# Fitting a helical minibinder to DNA polymerase III subunit chi

How can a small helical protein hold a surface where aromatic rings, charged side chains and exposed backbone lie side by side? Covering the greasy parts releases water, but each polar group buried along the way needs a new partner. That was the problem at this site on DNA polymerase III subunit chi from Comamonadaceae.

The target sequence: MTRIEFHFNTHERLLHTCRLVRKARAQDLRIAVVGAPSTLKQLDAELWRFQDVSFVAHCTPQDSPDIQRASPVALGPDPNAWGIDDVLLNLGDEVPPGFERFARLIEIVASDDHGRAQARLRWKHYKSLGYELLQHDLSKAAET

The starting minibinder: MSEKEILLLHIGNGVSYVVRNGKSEEEKDALMENFGEHVGDALAELLTEEDLDALERKVVAKYSDPEDRAVVKRSFDTLRRKLKKHKALRAAQ

Backbone model:
Amino acid sequence: MTRIEFHFNTHERLLHTCRLVRKARAQDLRIAVVGAPSTLKQLDAELWRFQDVSFVAHCTPQDSPDIQRASPVALGPDPNAWGIDDVLLNLGDEVPPGFERFARLIEIVASDDHGRAQARLRWKHYKSLGYELLQHDLSKAAET
Amino acid sequence: MSEKEILLLHIGNGVSYVVRNGKSEEEKDALMENFGEHVGDALAELLTEEDLDALERKVVAKYSDPEDRAVVKRSFDTLRRKLKKHKALRAAQ
Repeated sequence: MTRIEFHFNTHERLLHTCRLVRKARAQDLRIAVVGAPSTLKQLDAELWRFQDVSFVAHCTPQDSPDIQRASPVALGPDPNAWGIDDVLLNLGDEVPPGFERFARLIEIVASDDHGRAQARLRWKHYKSLGYELLQHDLSKAAET
Repeated sequence: MSEKEILLLHIGNGVSYVVRNGKSEEEKDALMENFGEHVGDALAELLTEEDLDALERKVVAKYSDPEDRAVVKRSFDTLRRKLKKHKALRAAQ
């Protein structure tokens, strides 16, 4: 059954996302990342410029089929486009279609009032389906 | 696909990213130094200079602008330096 985690009060949401991707890649896990096109374009740029000690190979749907097949990290609107089932990162407001196929779903909540309100709706939805939910309050991590 | 073929695809994609998205010539060079260092051990393990020469020809063919072609050339020169550096490091172990 999918393990669902909510990460909220992020100081730098896209940088936090890069760190999660890198952590999962260090465990040889494949990652799908979904969200709004503008958010994913910014994340794509951050993954190329991420200066922590390792390159993160990734693709978008605009890359060639060979690159998409060879990429352990994929960014796009459809979490099911690449056959990835290890980790799903959600940067969007919607419940990702087919999230139950993934071993882990990480909800990376936007810090504004709209983002929090939308995340509460998704939280209630997952709870109503019987999922075990874990919360990570990142305000403490950002202060340390 | 083999580990070598996968590495070549990602190197080509990385160089193309730098050409299209670096905001200044200094940033393009810095991105390539960082990328080359991060893949340097894999370069030394899986590739030869001949592999990089063949890949450079494929990547440069995508660009007609002389300045873009110059960035591709500099990027592959950086990768050759990292290949030599990391081969020497592996030989010393």

All the structures and outcomes here were predicted by a model, and none was measured. Each round made one mutation in the current lead, the best binder up to that point, and only improvements were carried forward.

## Around the target's Trp48 and Arg49

When lysine in place of Glu27 was introduced into the starting binder, predicted binding weakened. The glutamate, on the binder's second helix, had formed a salt bridge with the target's Arg49. The variant could not be placed reliably, plausibly because an attraction had become a repulsion.

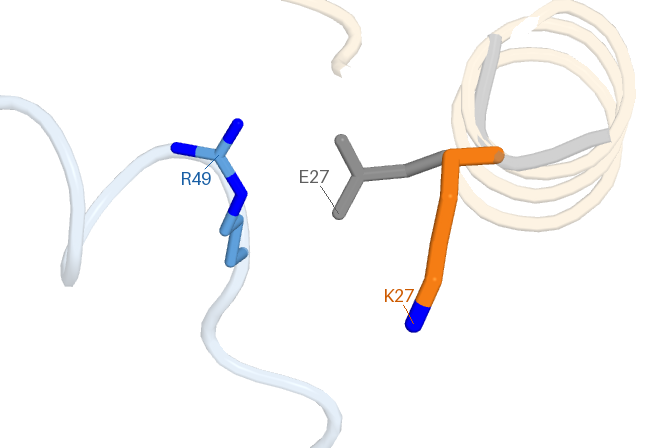
Lysine (orange) in place of Glu27 (gray), overlaid on the earlier pose beside the target's Arg49 (blue). Throughout, dashed lines are the polar contacts of just the one model drawn; the text goes by what most predictions agree on, which may be fewer bonds.

With leucine in place of Asn13, the binder was predicted to bind less readily. This first-helix asparagine had rested against the target's Trp48 and Ile67. Such neighbours might seem to invite leucine, yet no dependable complex emerged, suggesting that greasiness alone did not suit the position.

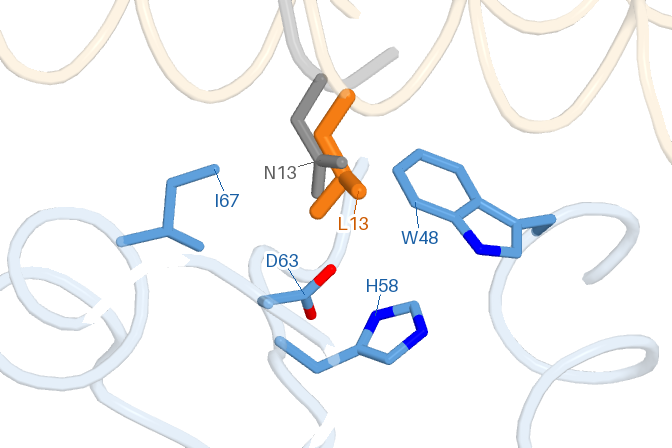
Leucine in place of Asn13, with the target's Trp48, His58, Asp63 and Ile67.

Serine in place of Tyr17 yielded a binder expected to grip less firmly than the current lead. From the first helix, tyrosine had lain against the target's Trp48 and hydrogen-bonded to its Arg49. Serine kept a hydroxyl but probably lacked the reach, and its binding geometry was uncertain.

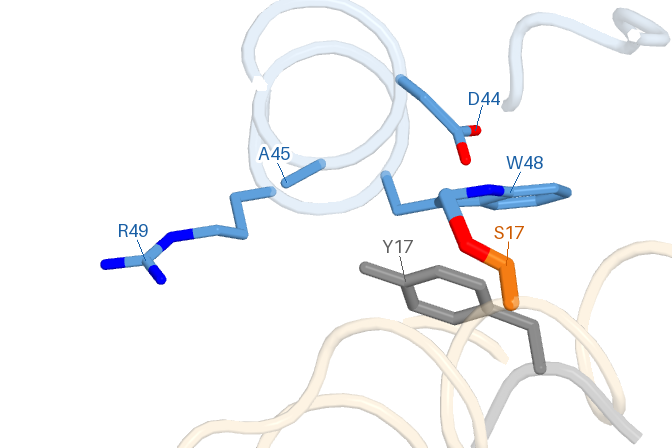
Serine in place of Tyr17, with the target's Trp48 and Arg49.

Carrying alanine in place of Gly14, the binder was modelled to attach more firmly. Glycine had only grazed the target's Trp48, whereas alanine settled against it, although the binder's Asn13 lost contact with that ring. The added methyl may have filled a gap and steadied the first helix. This became the current lead.

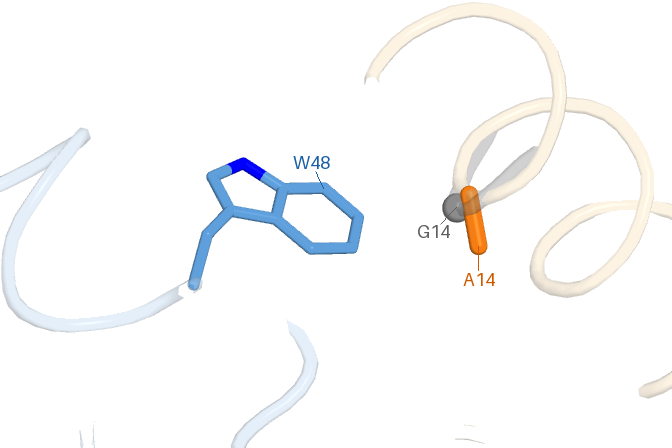
Alanine in place of Gly14, beside the target's Trp48.

## Along the target's stretch from Val53 to Ala70

When aspartate was introduced in place of Asn13, predicted binding weakened sharply. Asparagine had still touched the target's Ile67, but the variant found no convincing arrangement. The two side chains are similar in shape, so the likely culprit was negative charge near the target's Asp63.

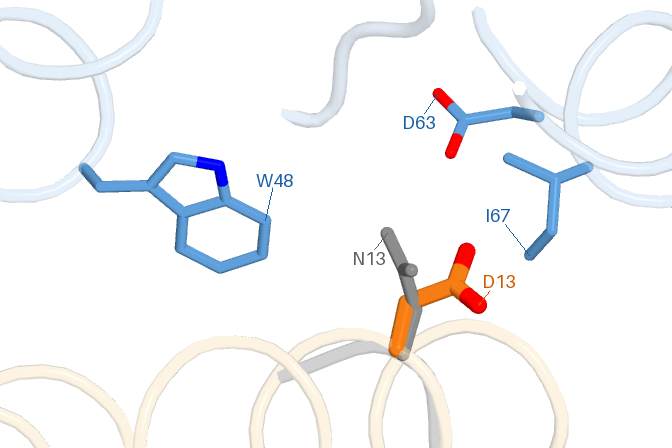
Aspartate in place of Asn13, overlaid on the earlier pose with the target's Trp48, Asp63 and Ile67.

With proline in place of Phe35, the binder was expected to bind far less readily. Phenylalanine had met the target's Phe55, ring against ring, and the variant gave no trustworthy complex. Proline removed the aromatic surface and, lacking a backbone amide hydrogen, probably disturbed the second helix too.

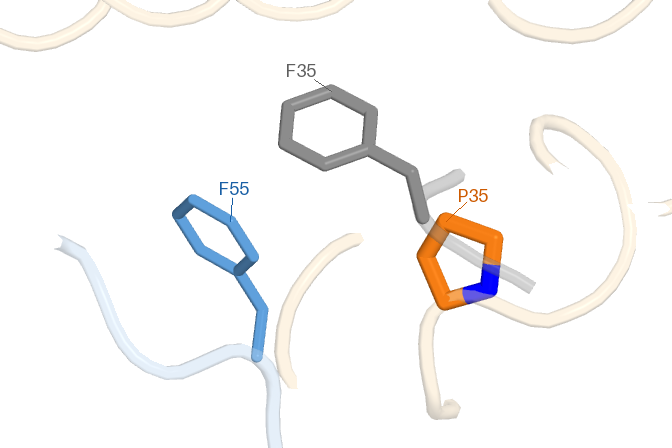
Proline in place of Phe35, overlaid on the earlier pose beside the target's Phe55.

Glycine in place of His10 yielded a far looser predicted grip. Histidine had leaned on the target's Ala57 and Ala70 and hydrogen-bonded to the latter's backbone. Glycine offered no side chain for either job and may have loosened the first helix. The binder's placement became doubtful.

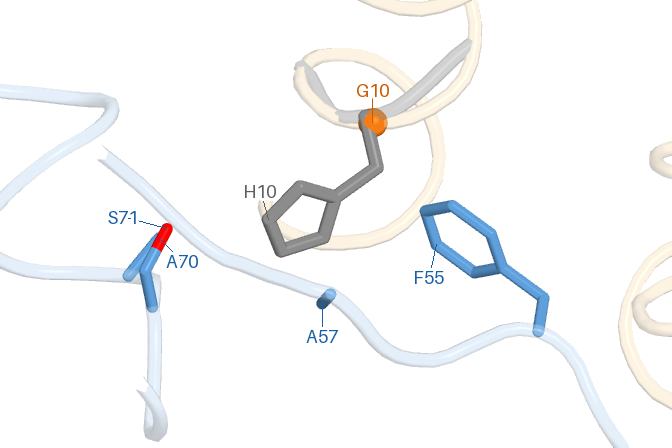
Glycine in place of His10, overlaid on the earlier pose with the target's Ala57 and Ala70.

Carrying histidine in place of Asn13, the binder was predicted to attach much more firmly. Where asparagine had touched only the target's Ile67, histidine also reached its Trp48 and Asp63, hydrogen-bonding to the aspartate. A compact ring bearing a donor could apparently satisfy both greasy and acidic neighbours, as leucine and aspartate could not. His13 joined Ala14 in the current lead.

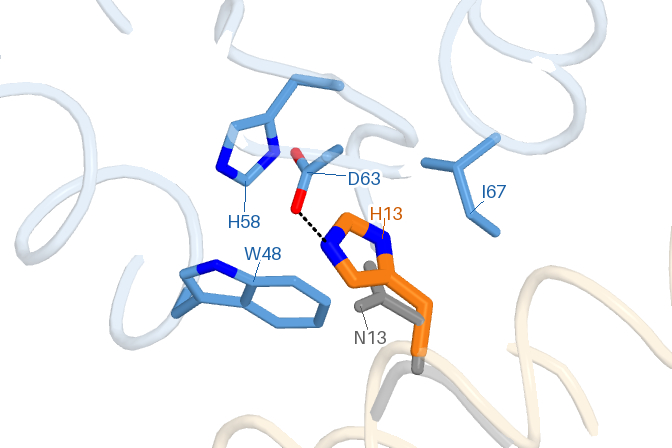
Histidine in place of Asn13, with the target's Trp48, Asp63 and Ile67.

When leucine was introduced in place of His38, computed binding improved. This second-helix histidine had covered the target's loop residues Val53, Ser54 and Phe55, with a hydrogen bond to the valine's backbone. Leucine gave up the bond but kept the packing, perhaps because it fitted well, and probably cost less to pull out of water. It too was carried forward.

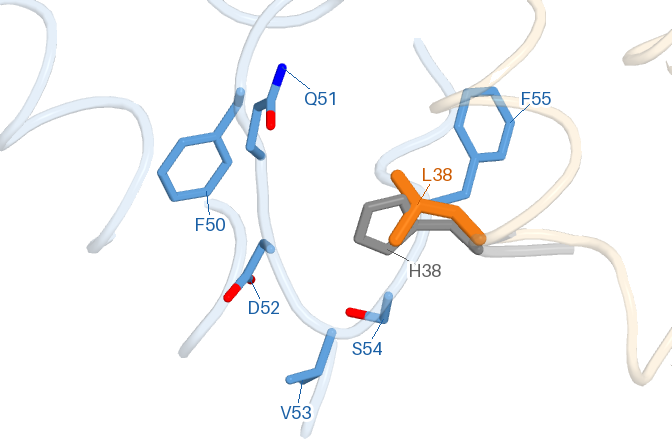
Leucine in place of His38, along the target's loop from Phe50 to Phe55.

## The polar partners on the target

With lysine in place of Glu27, this newer lead was predicted to bind far less readily. The salt bridge to the target's Arg49 vanished, and lysine found no lasting partner. The binder's Tyr17 and Leu31 also lost their hold on that arginine. New contacts from the binder's Phe35 and Leu38 to the target's Phe50 evidently did not compensate.

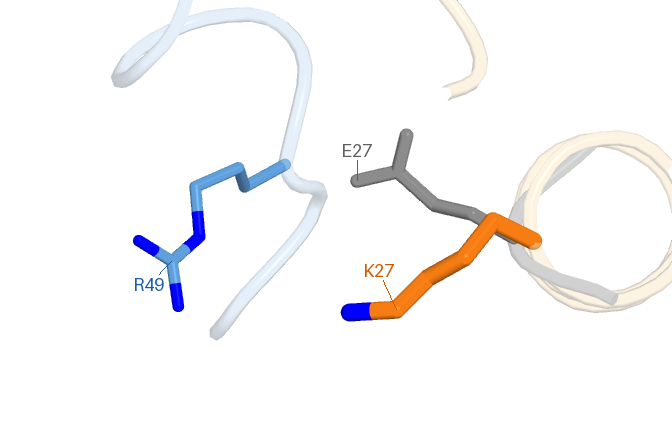
Lysine in place of Glu27, with the target's Arg49.

Tyrosine in place of His10 yielded a binder modelled to grip less firmly. Like histidine, it touched the target's Phe55, Ala57 and Ala70, but its hydrogen bond went to the target's Ser71 instead of the Ala70 backbone. The binder's Met1 left that alanine, and its His13 parted from the target's Asp63. The longer ring may have nudged the first helix aside.

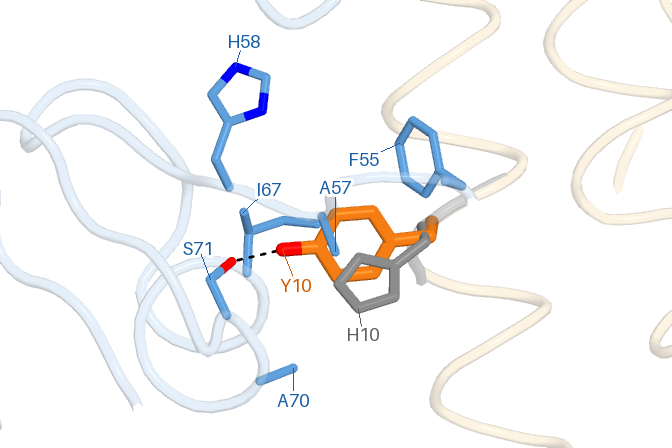
Tyrosine in place of His10, with the target's Phe55, Ala57, Ala70 and Ser71.

Carrying phenylalanine in place of His13, the binder was expected to attach far less firmly. Histidine had hydrogen-bonded to the target's Asp63, which a phenyl ring cannot match. That loss and the extra bulk were plausible causes, though no reliable structure was available to show it.

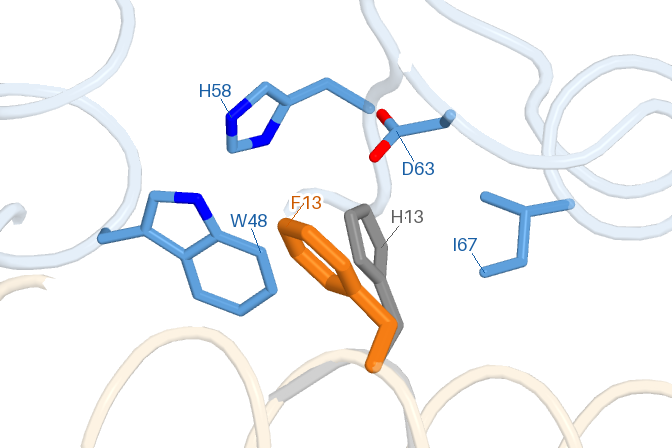
Phenylalanine in place of His13, overlaid on the earlier pose with the target's Trp48, Asp63 and Ile67.

## Against the target's aromatic rings

When alanine was introduced in place of Tyr17, predicted binding fell steeply. Alanine still touched the target's Trp48, but the hydrogen bond to its Arg49 was gone. As with serine, a short side chain seemed unable to serve both.

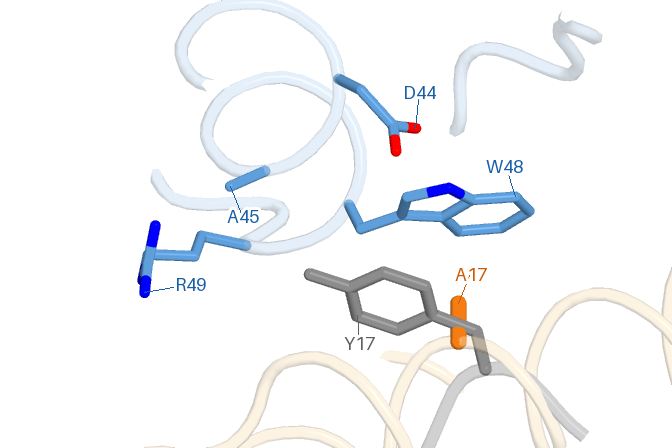
Alanine in place of Tyr17, with the target's Trp48 and Arg49.

With tyrosine in place of Phe35, the binder was computed to bind much less readily. The ring still met the target's Phe55. However, the binder's His10 traded the target's Phe55 and Ala70 for Ser71 as a packing partner, and the binder's Met1 also left that alanine. The added hydroxyl may have been hard to accommodate.

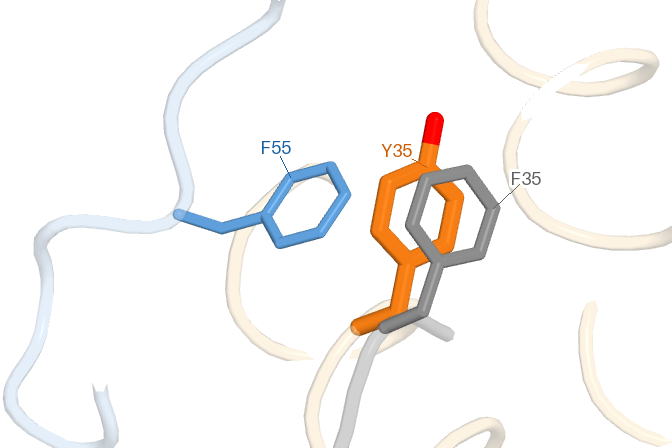
Tyrosine in place of Phe35, beside the target's Phe55.

Threonine in place of Phe35 yielded a weaker predicted grip than the current lead. Contact with the target's Phe55 survived, and the binder's His10 gained a touch on the target's Ser71, so the contacts did not explain the decline. A smaller, polar side chain perhaps covered the ring less well.

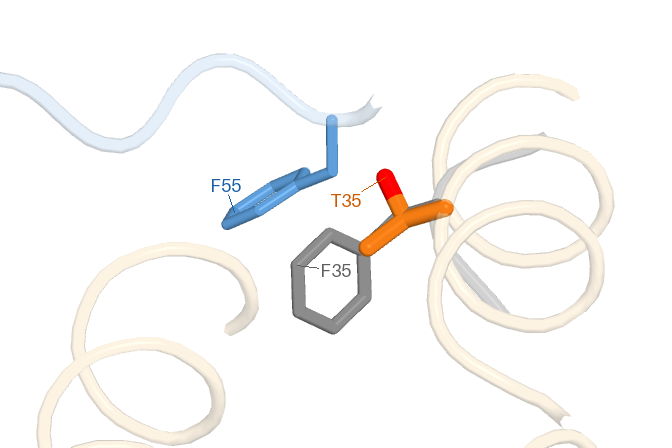
Threonine in place of Phe35, beside the target's Phe55.

Carrying tyrosine in place of His13, the binder was predicted to attach much less firmly. Histidine's fit among the target's Trp48, Asp63 and Ile67 gave way to an uncertain complex. Tyrosine can also donate a hydrogen bond, so ring size and donor position probably mattered.

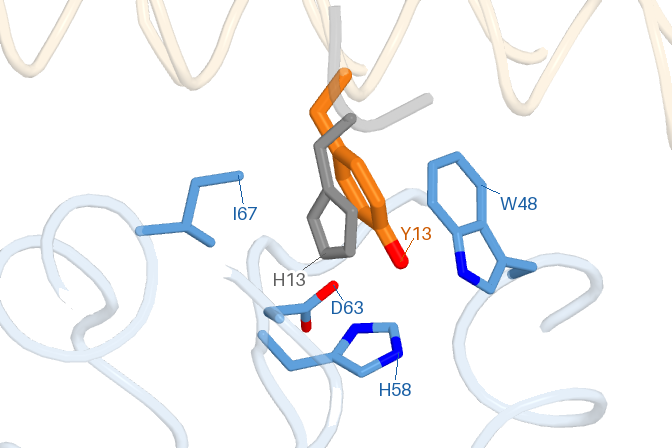
Tyrosine in place of His13, with the target's Trp48, Asp63 and Ile67.

When glutamate was introduced in place of Tyr17, modelled binding weakened greatly. Glutamate touched and hydrogen-bonded to the target's Trp48, but lost the bond to its Arg49 and sat near its Asp44 and Asp63, where like charges presumably repelled. The binder's His13 abandoned the target's Asp63 for the backbone of the target's His58. The binder's Asn34 and Leu38 made new contacts with the target's Gln51, apparently to little benefit.

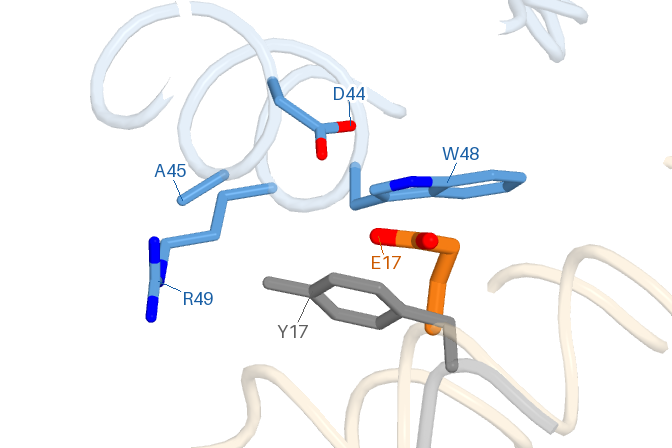
Glutamate in place of Tyr17, with the target's Asp44, Trp48 and Arg49.

## The whole interface

The best design carried alanine in place of Gly14, histidine in place of Asn13 and leucine in place of His38. It ranked far above the start in predicted binding, with a confidently modelled interface.

Its sequence: MSEKEILLLHIGHAVSYVVRNGKSEEEKDALMENFGELVGDALAELLTEEDLDALERKVVAKYSDPEDRAVVKRSFDTLRRKLKKHKALRAAQ

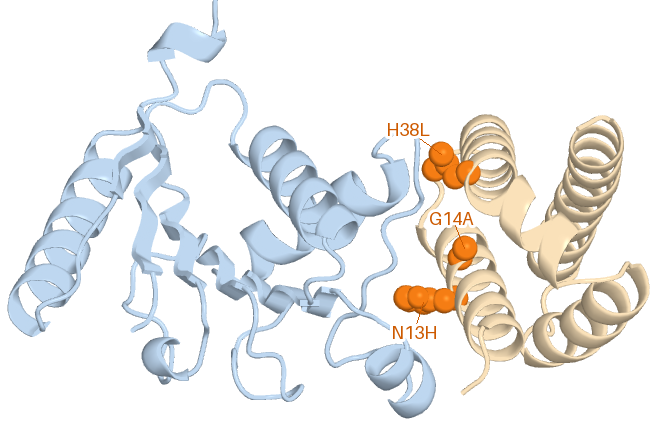
The final complex, with the target pale blue, the binder pale orange and the side chains changed from the start as orange spheres.

So what did this target want? On the binder's first helix, the predictions favored histidine at 10 for the backbone of the target's Ala70, and histidine at 13 to join packing with a bond to the target's Asp63. They preferred alanine at 14 against the target's Trp48, and tyrosine at 17 to span that ring and the target's Arg49.

On the second helix, they favored glutamate at 27 for the same arginine, with nonpolar phenylalanine at 35 and leucine at 38 against the loop bearing the target's Phe55. They disfavored positive charge at 27, negative charge at 13 or 17, and short side chains at 10 or 17. Also best avoided, by these predictions, were larger rings at 10 or 13, leucine at 13, and proline or a hydroxyl-bearing side chain at 35.